The starting design is an 81-residue helical minibinder aimed at a bacterial phosphoribosylanthranilate isomerase.

Target sequence: MFEAFLEIAEQLNKLGITPLLMGSVGLERRTGRDWQARDLDIHVPSDPRGWEAPDDERIYQADALISMMNQLGYVLVDRHEHEFHKDGLSIEFGGLHSLPEFAGVELEDLEELETAGVRYYLPTLEQYLKIYQASSKDSYRAENNNQKDFAKIAYLKEVLK

Starting binder: MGFSEEQRELLREVEELIEEMEGGTELDRELAEELREDAEEVIDLYESGRIDDEQFERRIRSAIRYHRRYYEAYRKVREQQ

Predicted structure:
Amino acid sequence: MFEAFLEIAEQLNKLGITPLLMGSVGLERRTGRDWQARDLDIHVPSDPRGWEAPDDERIYQADALISMMNQLGYVLVDRHEHEFHKDGLSIEFGGLHSLPEFAGVELEDLEELETAGVRYYLPTLEQYLKIYQASSKDSYRAENNNQKDFAKIAYLKEVLK
Amino acid sequence: MGFSEEQRELLREVEELIEEMEGGTELDRELAEELREDAEEVIDLYESGRIDDEQFERRIRSAIRYHRRYYEAYRKVREQQ
């Protein structure tokens, strides 16, 4: 999955975008542990309103992004989630600029990395904990019992203690 | 002013989970305090008439489930060390 991310991120760099890799794939990169990643969670420039923004305004340059993903062989399967599929791989694009309000993670504090000439952001362990805790509380307040980040949060709290 | 038998059983389960977590590590005790605060808020809303029986029971069950999942996750991480 990380190689697929680099392929996508390289094309995003050509659009002037440095994406943030989140989710289990990014956590595996930071921890060296298997978190059973099943999809890619990529955050790109977005309306700071996040979920409150209309679907067609939430992701900046959405038409260029969709065209780019189609050229890579991905098919848009969910416009609301900005979700793409190719050969059983699922890619979701989230809103980078919603992160400060959602999780208290400032964009200028994101660490930029470079792999094989491809630039991307990756959260630190401390930032991952903030992000997972915000998501966990948000799901809990919505009375959603489908939370899956308990093990990740427990691990992060133990290693960052 | 009164709780049903089902509601009393739920609140008893909250107290049992809090007591169990208070006997654990610092992380477990923090989790116990969070559950206590959440349960107290739900009780206050119910006793003031702001939520009904179904909302009370649903929210207490959700609080128990949420905090028990963290408690179990903390224990698993410790057992792996």

The binder's third helix runs along the target's Tyr140, Phe150 and Ala154, while its second helix reaches Tyr140, Lys157 and Lys161. All structures and binding outcomes here are computed, not measured. Each variant is compared with the baseline, the best design so far, and substitutions always refer to the binder.

Y66D makes predicted binding much weaker. The binder's Tyr66 hydrogen-bonds to the target's Ser136 and lies against Tyr140 and Phe150, whereas the variant has no reliable pose. A short, charged aspartate probably cannot replace a ring in this aromatic setting.

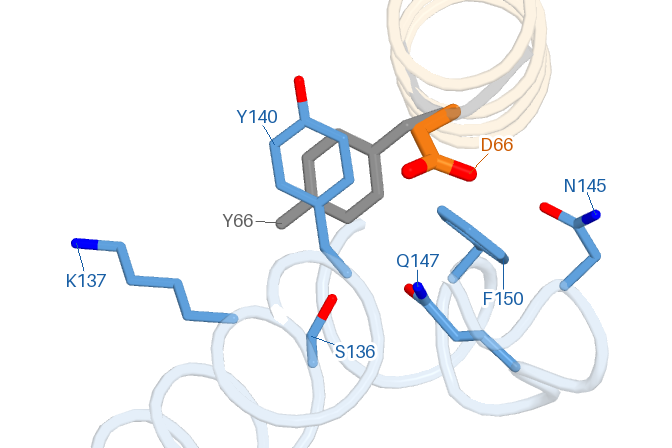
Y66D, overlaid on the earlier pose near target Ser136, Tyr140 and Phe150, with the old side chain gray, the new one orange and the target blue. Only one of the repeated predictions is pictured each time, with dashes for its possible hydrogen bonds; the text goes by what most predictions agree on, which may be fewer bonds.

Y66F with V77L also gives far weaker predicted binding, and no dependable pose. Phenylalanine lacks the hydroxyl that bonds to the target's Ser136, and leucine adds bulk where valine meets Ala154, Tyr155 and Glu158. This variant alone cannot separate their effects.

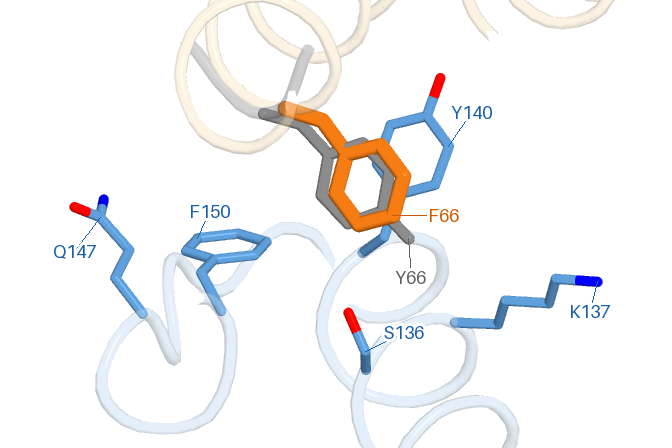
Y66F near target Ser136, Tyr140 and Phe150.

With D38N, predicted binding is again much weaker. The binder's Asp38 hydrogen-bonds to the target's Tyr140, and with asparagine the binder cannot be placed with confidence. Since the side chains are similar in size, the carboxylate, a better hydrogen-bond acceptor than the amide, seems to matter.

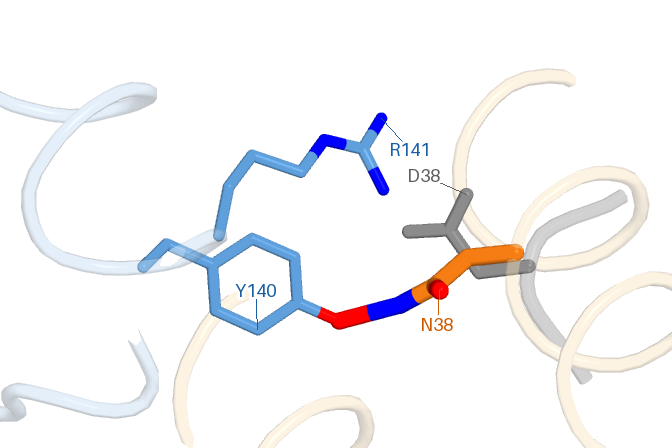
D38N near target Tyr140 and Arg141.

R69Q leaves predicted binding about the same. Glutamine rests against the target's Phe150 as arginine does, and also touches Gln147, so the positive charge appears dispensable. The starting design remains the baseline.

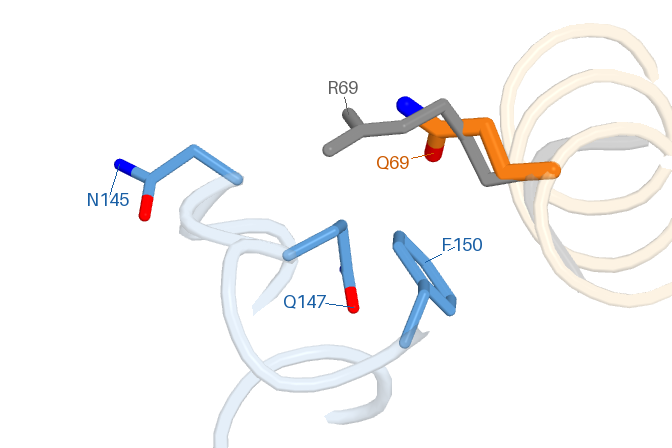
R69Q beside target Gln147 and Phe150.

Y70M makes predicted binding stronger. Methionine gives up the tyrosine's hydrogen bond to the target's Ser136, but keeps Phe150 and Ile153 and adds Ala154. A flexible, nonpolar chain may fit this hydrophobic patch better than a rigid ring. Elsewhere, the binder's Glu34 gains a salt bridge to Lys137, while its Tyr74 loses a hydrogen bond to Lys157. This variant becomes the baseline.

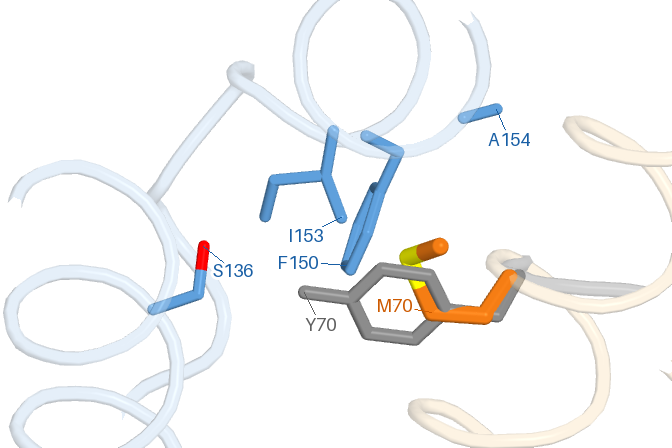
Y70M among target Ser136, Phe150, Ile153 and Ala154.

Predicted binding is weaker with A63D. Alanine sits against the target's Tyr140, but aspartate finds no lasting partner. The binder's Asp38 and His67 also lose interactions with that tyrosine, and its Arg59 loses a salt bridge to Glu143. The added charge seems to unsettle the cluster around Tyr140.

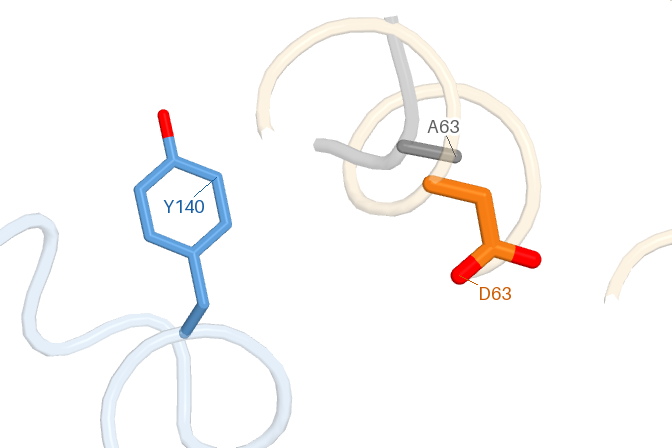
A63D beside target Tyr140.

V77L on its own barely changes predicted binding and is not kept. Leucine meets the same target residues as valine: Ala154, Tyr155 and Glu158. This tolerance points to Y66F as the likelier cause of the earlier pair's large drop, although the baseline has since changed.

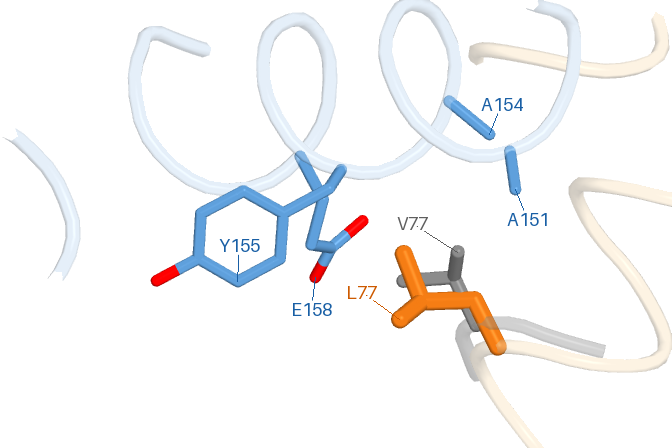
V77L against target Ala154, Tyr155 and Glu158.

Together, L27A and R78P give weaker predicted binding. Alanine still touches the target's Lys157, and proline grazes Arg33, where the original arginine had no steady contact. The binder's Met70 loses touch with Ala154. The smaller side chain at 27 or proline's tendency to disrupt helices could be responsible.

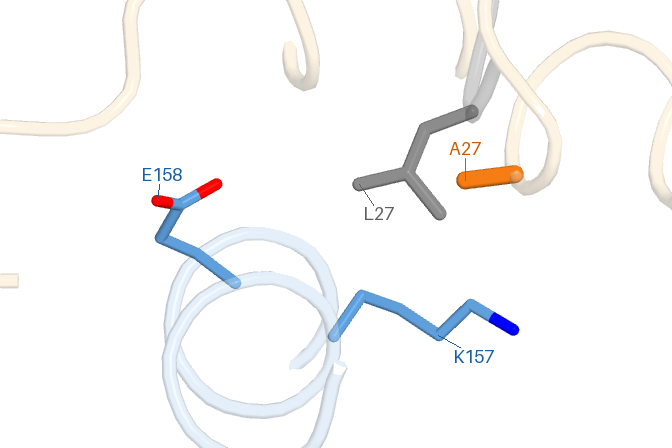
L27A near target Lys157 and Glu158.

M70E makes predicted binding far weaker. Glutamate keeps the target's Phe150 and forms a salt bridge with Lys157, but loses Ile153 and Ala154, and the binder's Glu34 parts from Lys137. A new ion pair apparently does not repay the cost of putting charge on a hydrophobic patch.

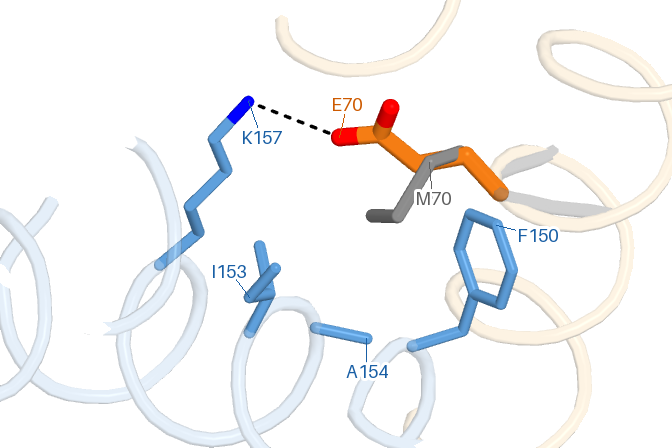
M70E near target Phe150, Ile153, Ala154 and Lys157.

Much weaker predicted binding also follows A73G. Alanine's methyl group lies against the target's Phe150, and without it no convincing pose emerges. Glycine both removes that contact and favors helix less, and either effect could contribute.

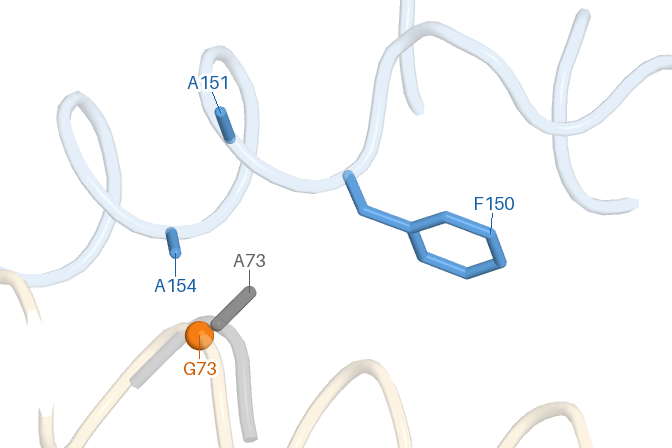
A73G facing target Phe150, Ala151 and Ala154.

With H67Y, predicted binding is stronger. Histidine rests against the target's Tyr140, whereas the longer tyrosine hydrogen-bonds to Lys137, which the binder's Tyr66 now touches too. The hydroxyl's reach plausibly explains the gain. Tyr67 joins Met70 in the baseline.

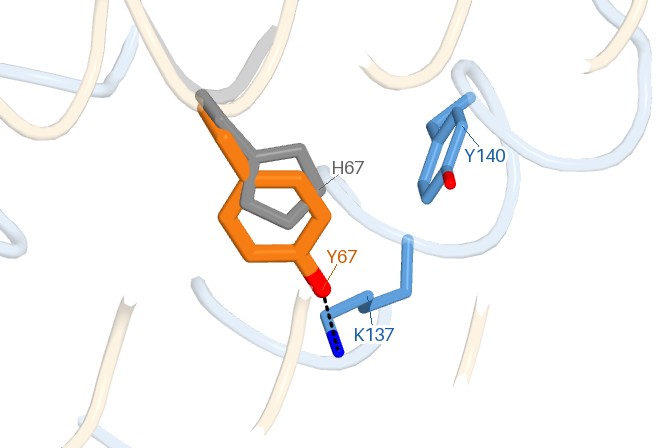
H67Y near target Lys137 and Tyr140.

Combining A63N and M70R results in weaker predicted binding. Asparagine hydrogen-bonds to the target's Tyr140, which alanine simply touches. Arginine keeps Phe150 but loses Ile153 and brings positive charge close to Lys137. Repulsion and poorer packing would fit the glutamate result at 70, but neither substitution is tested alone.

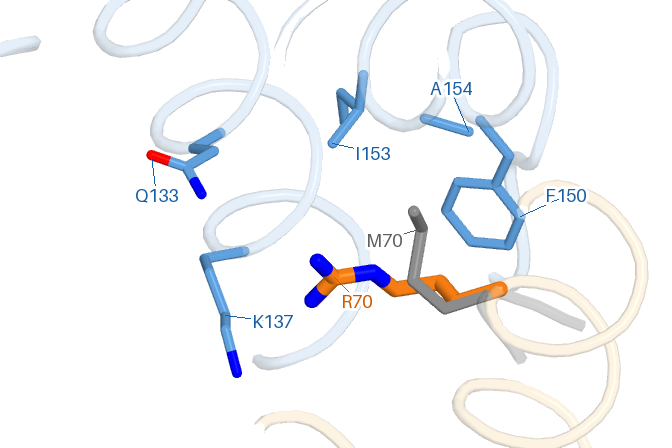
M70R near target Lys137, Phe150 and Ile153.

For Y74A with V77L, predicted binding is far weaker. The binder's Tyr74 covers the target's Ala154 and Lys157, while alanine only brushes Ala154. Leucine at 77 meets Tyr155 in place of Ala154 and Glu158, and the binder's Tyr66 and Tyr67 lose their hydrogen bonds. As V77L alone was neutral on an earlier baseline, the missing ring is the likelier cause.

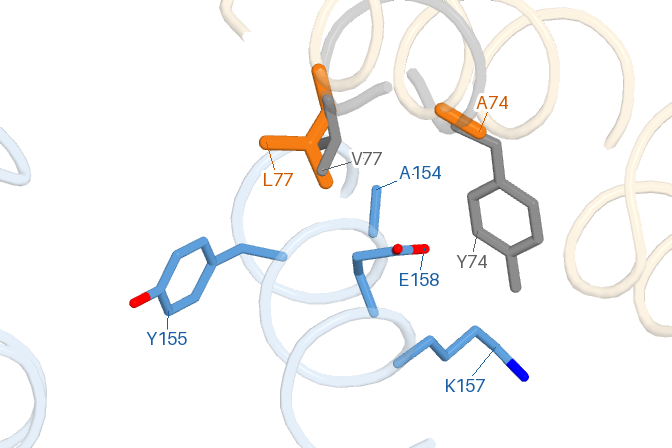
Y74A and V77L near target Ala154, Tyr155, Lys157 and Glu158.

L27I has no appreciable effect on predicted binding. Isoleucine lies along the target's Lys157 just as leucine does, suggesting that either branched shape serves. The baseline keeps leucine.

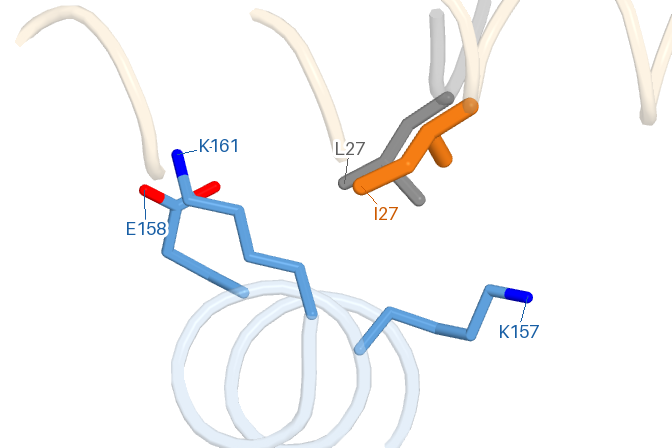
L27I near target Lys157, Glu158 and Lys161.

Predicted binding is likewise about the same with R58A, which is not retained. Arginine forms a salt bridge with the target's Glu143, and alanine hardly reaches it. The binder's Ser62 gains a hydrogen bond to the backbone of Tyr140, while its Tyr66 loses the one to Ser136. The salt bridge may contribute little, or the rearrangement may compensate.

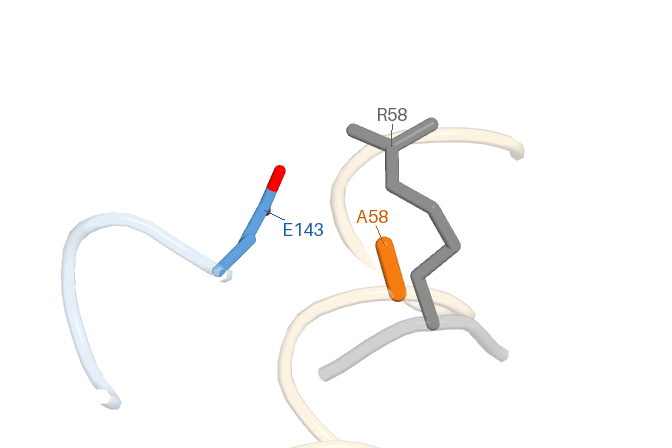
R58A beside target Glu143.

R58Y makes predicted binding weaker. Tyrosine touches the target's Glu143 without a salt bridge, and the binder's Tyr66 again loses its bond to Ser136. Alanine incurs both losses harmlessly, so they do not explain the result, though the bulky ring may fit poorly.

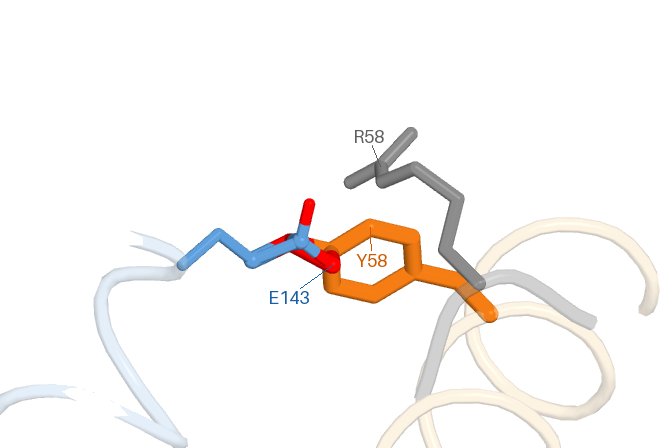
R58Y beside target Glu143.

Pairing S62L with Q80E gives stronger predicted binding. Leucine extends serine's contact with the target's Tyr140 to Glu143, and glutamate turns glutamine's glancing contact with Arg33 into a salt bridge. Added packing and complementary charge could each help, and their shares are unknown. Both are carried forward.

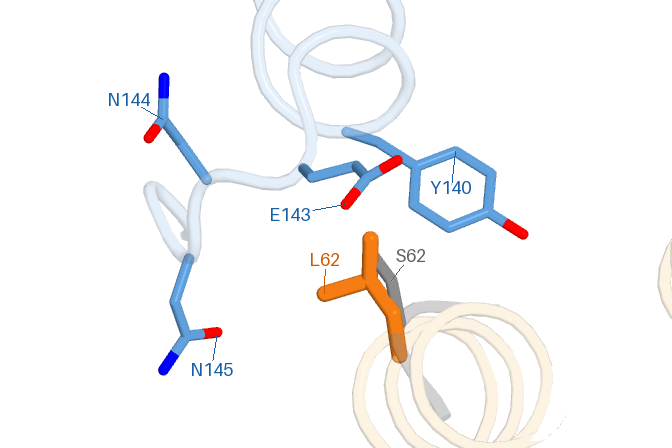
S62L near target Tyr140 and Glu143.

The best design overall therefore carries S62L, H67Y, Y70M and Q80E. Its predicted binding is much stronger than that of the starting design, and its interface is modelled with confidence.

Final binder: MGFSEEQRELLREVEELIEEMEGGTELDRELAEELREDAEEVIDLYESGRIDDEQFERRIRLAIRYYRRMYEAYRKVREEQ

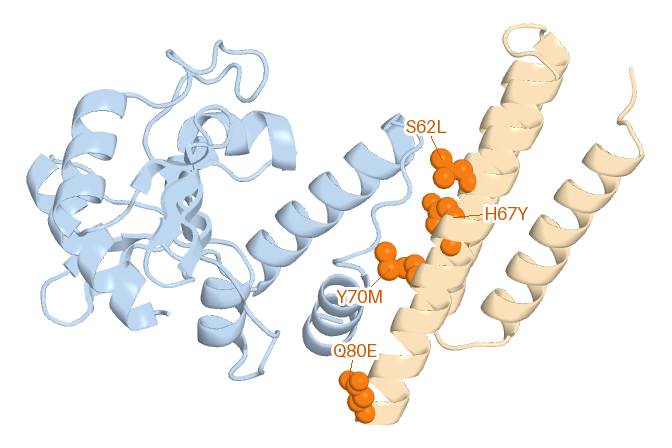
The final complex, with the target pale blue, the binder pale orange and side chains that differ from the start as orange spheres.

Against this target, the predictions favor a helix that covers Phe150, Ile153 and Ala154 with uncharged side chains: a flexible methionine at binder position 70, alanine at 73 and a large ring at 74. Around the target's Ser136, Lys137 and Tyr140, they favor binder tyrosines at 66 and 67, a carboxylate at 38 and the small alanine at 63. Leucine at 62 and a glutamate at 80 facing the target's Arg33 are favored as a pair.

Binder positions 27 and 77 accept similar branched hydrophobic residues, and 58 and 69 can each give up their charge. The predictions disfavor charge at 70, aspartate at 63 or 66, asparagine at 38, glycine at 73 and tyrosine at 58. Less certainly, because these changes come only in pairs, they argue against removing the hydroxyl at 66 or the ring at 74.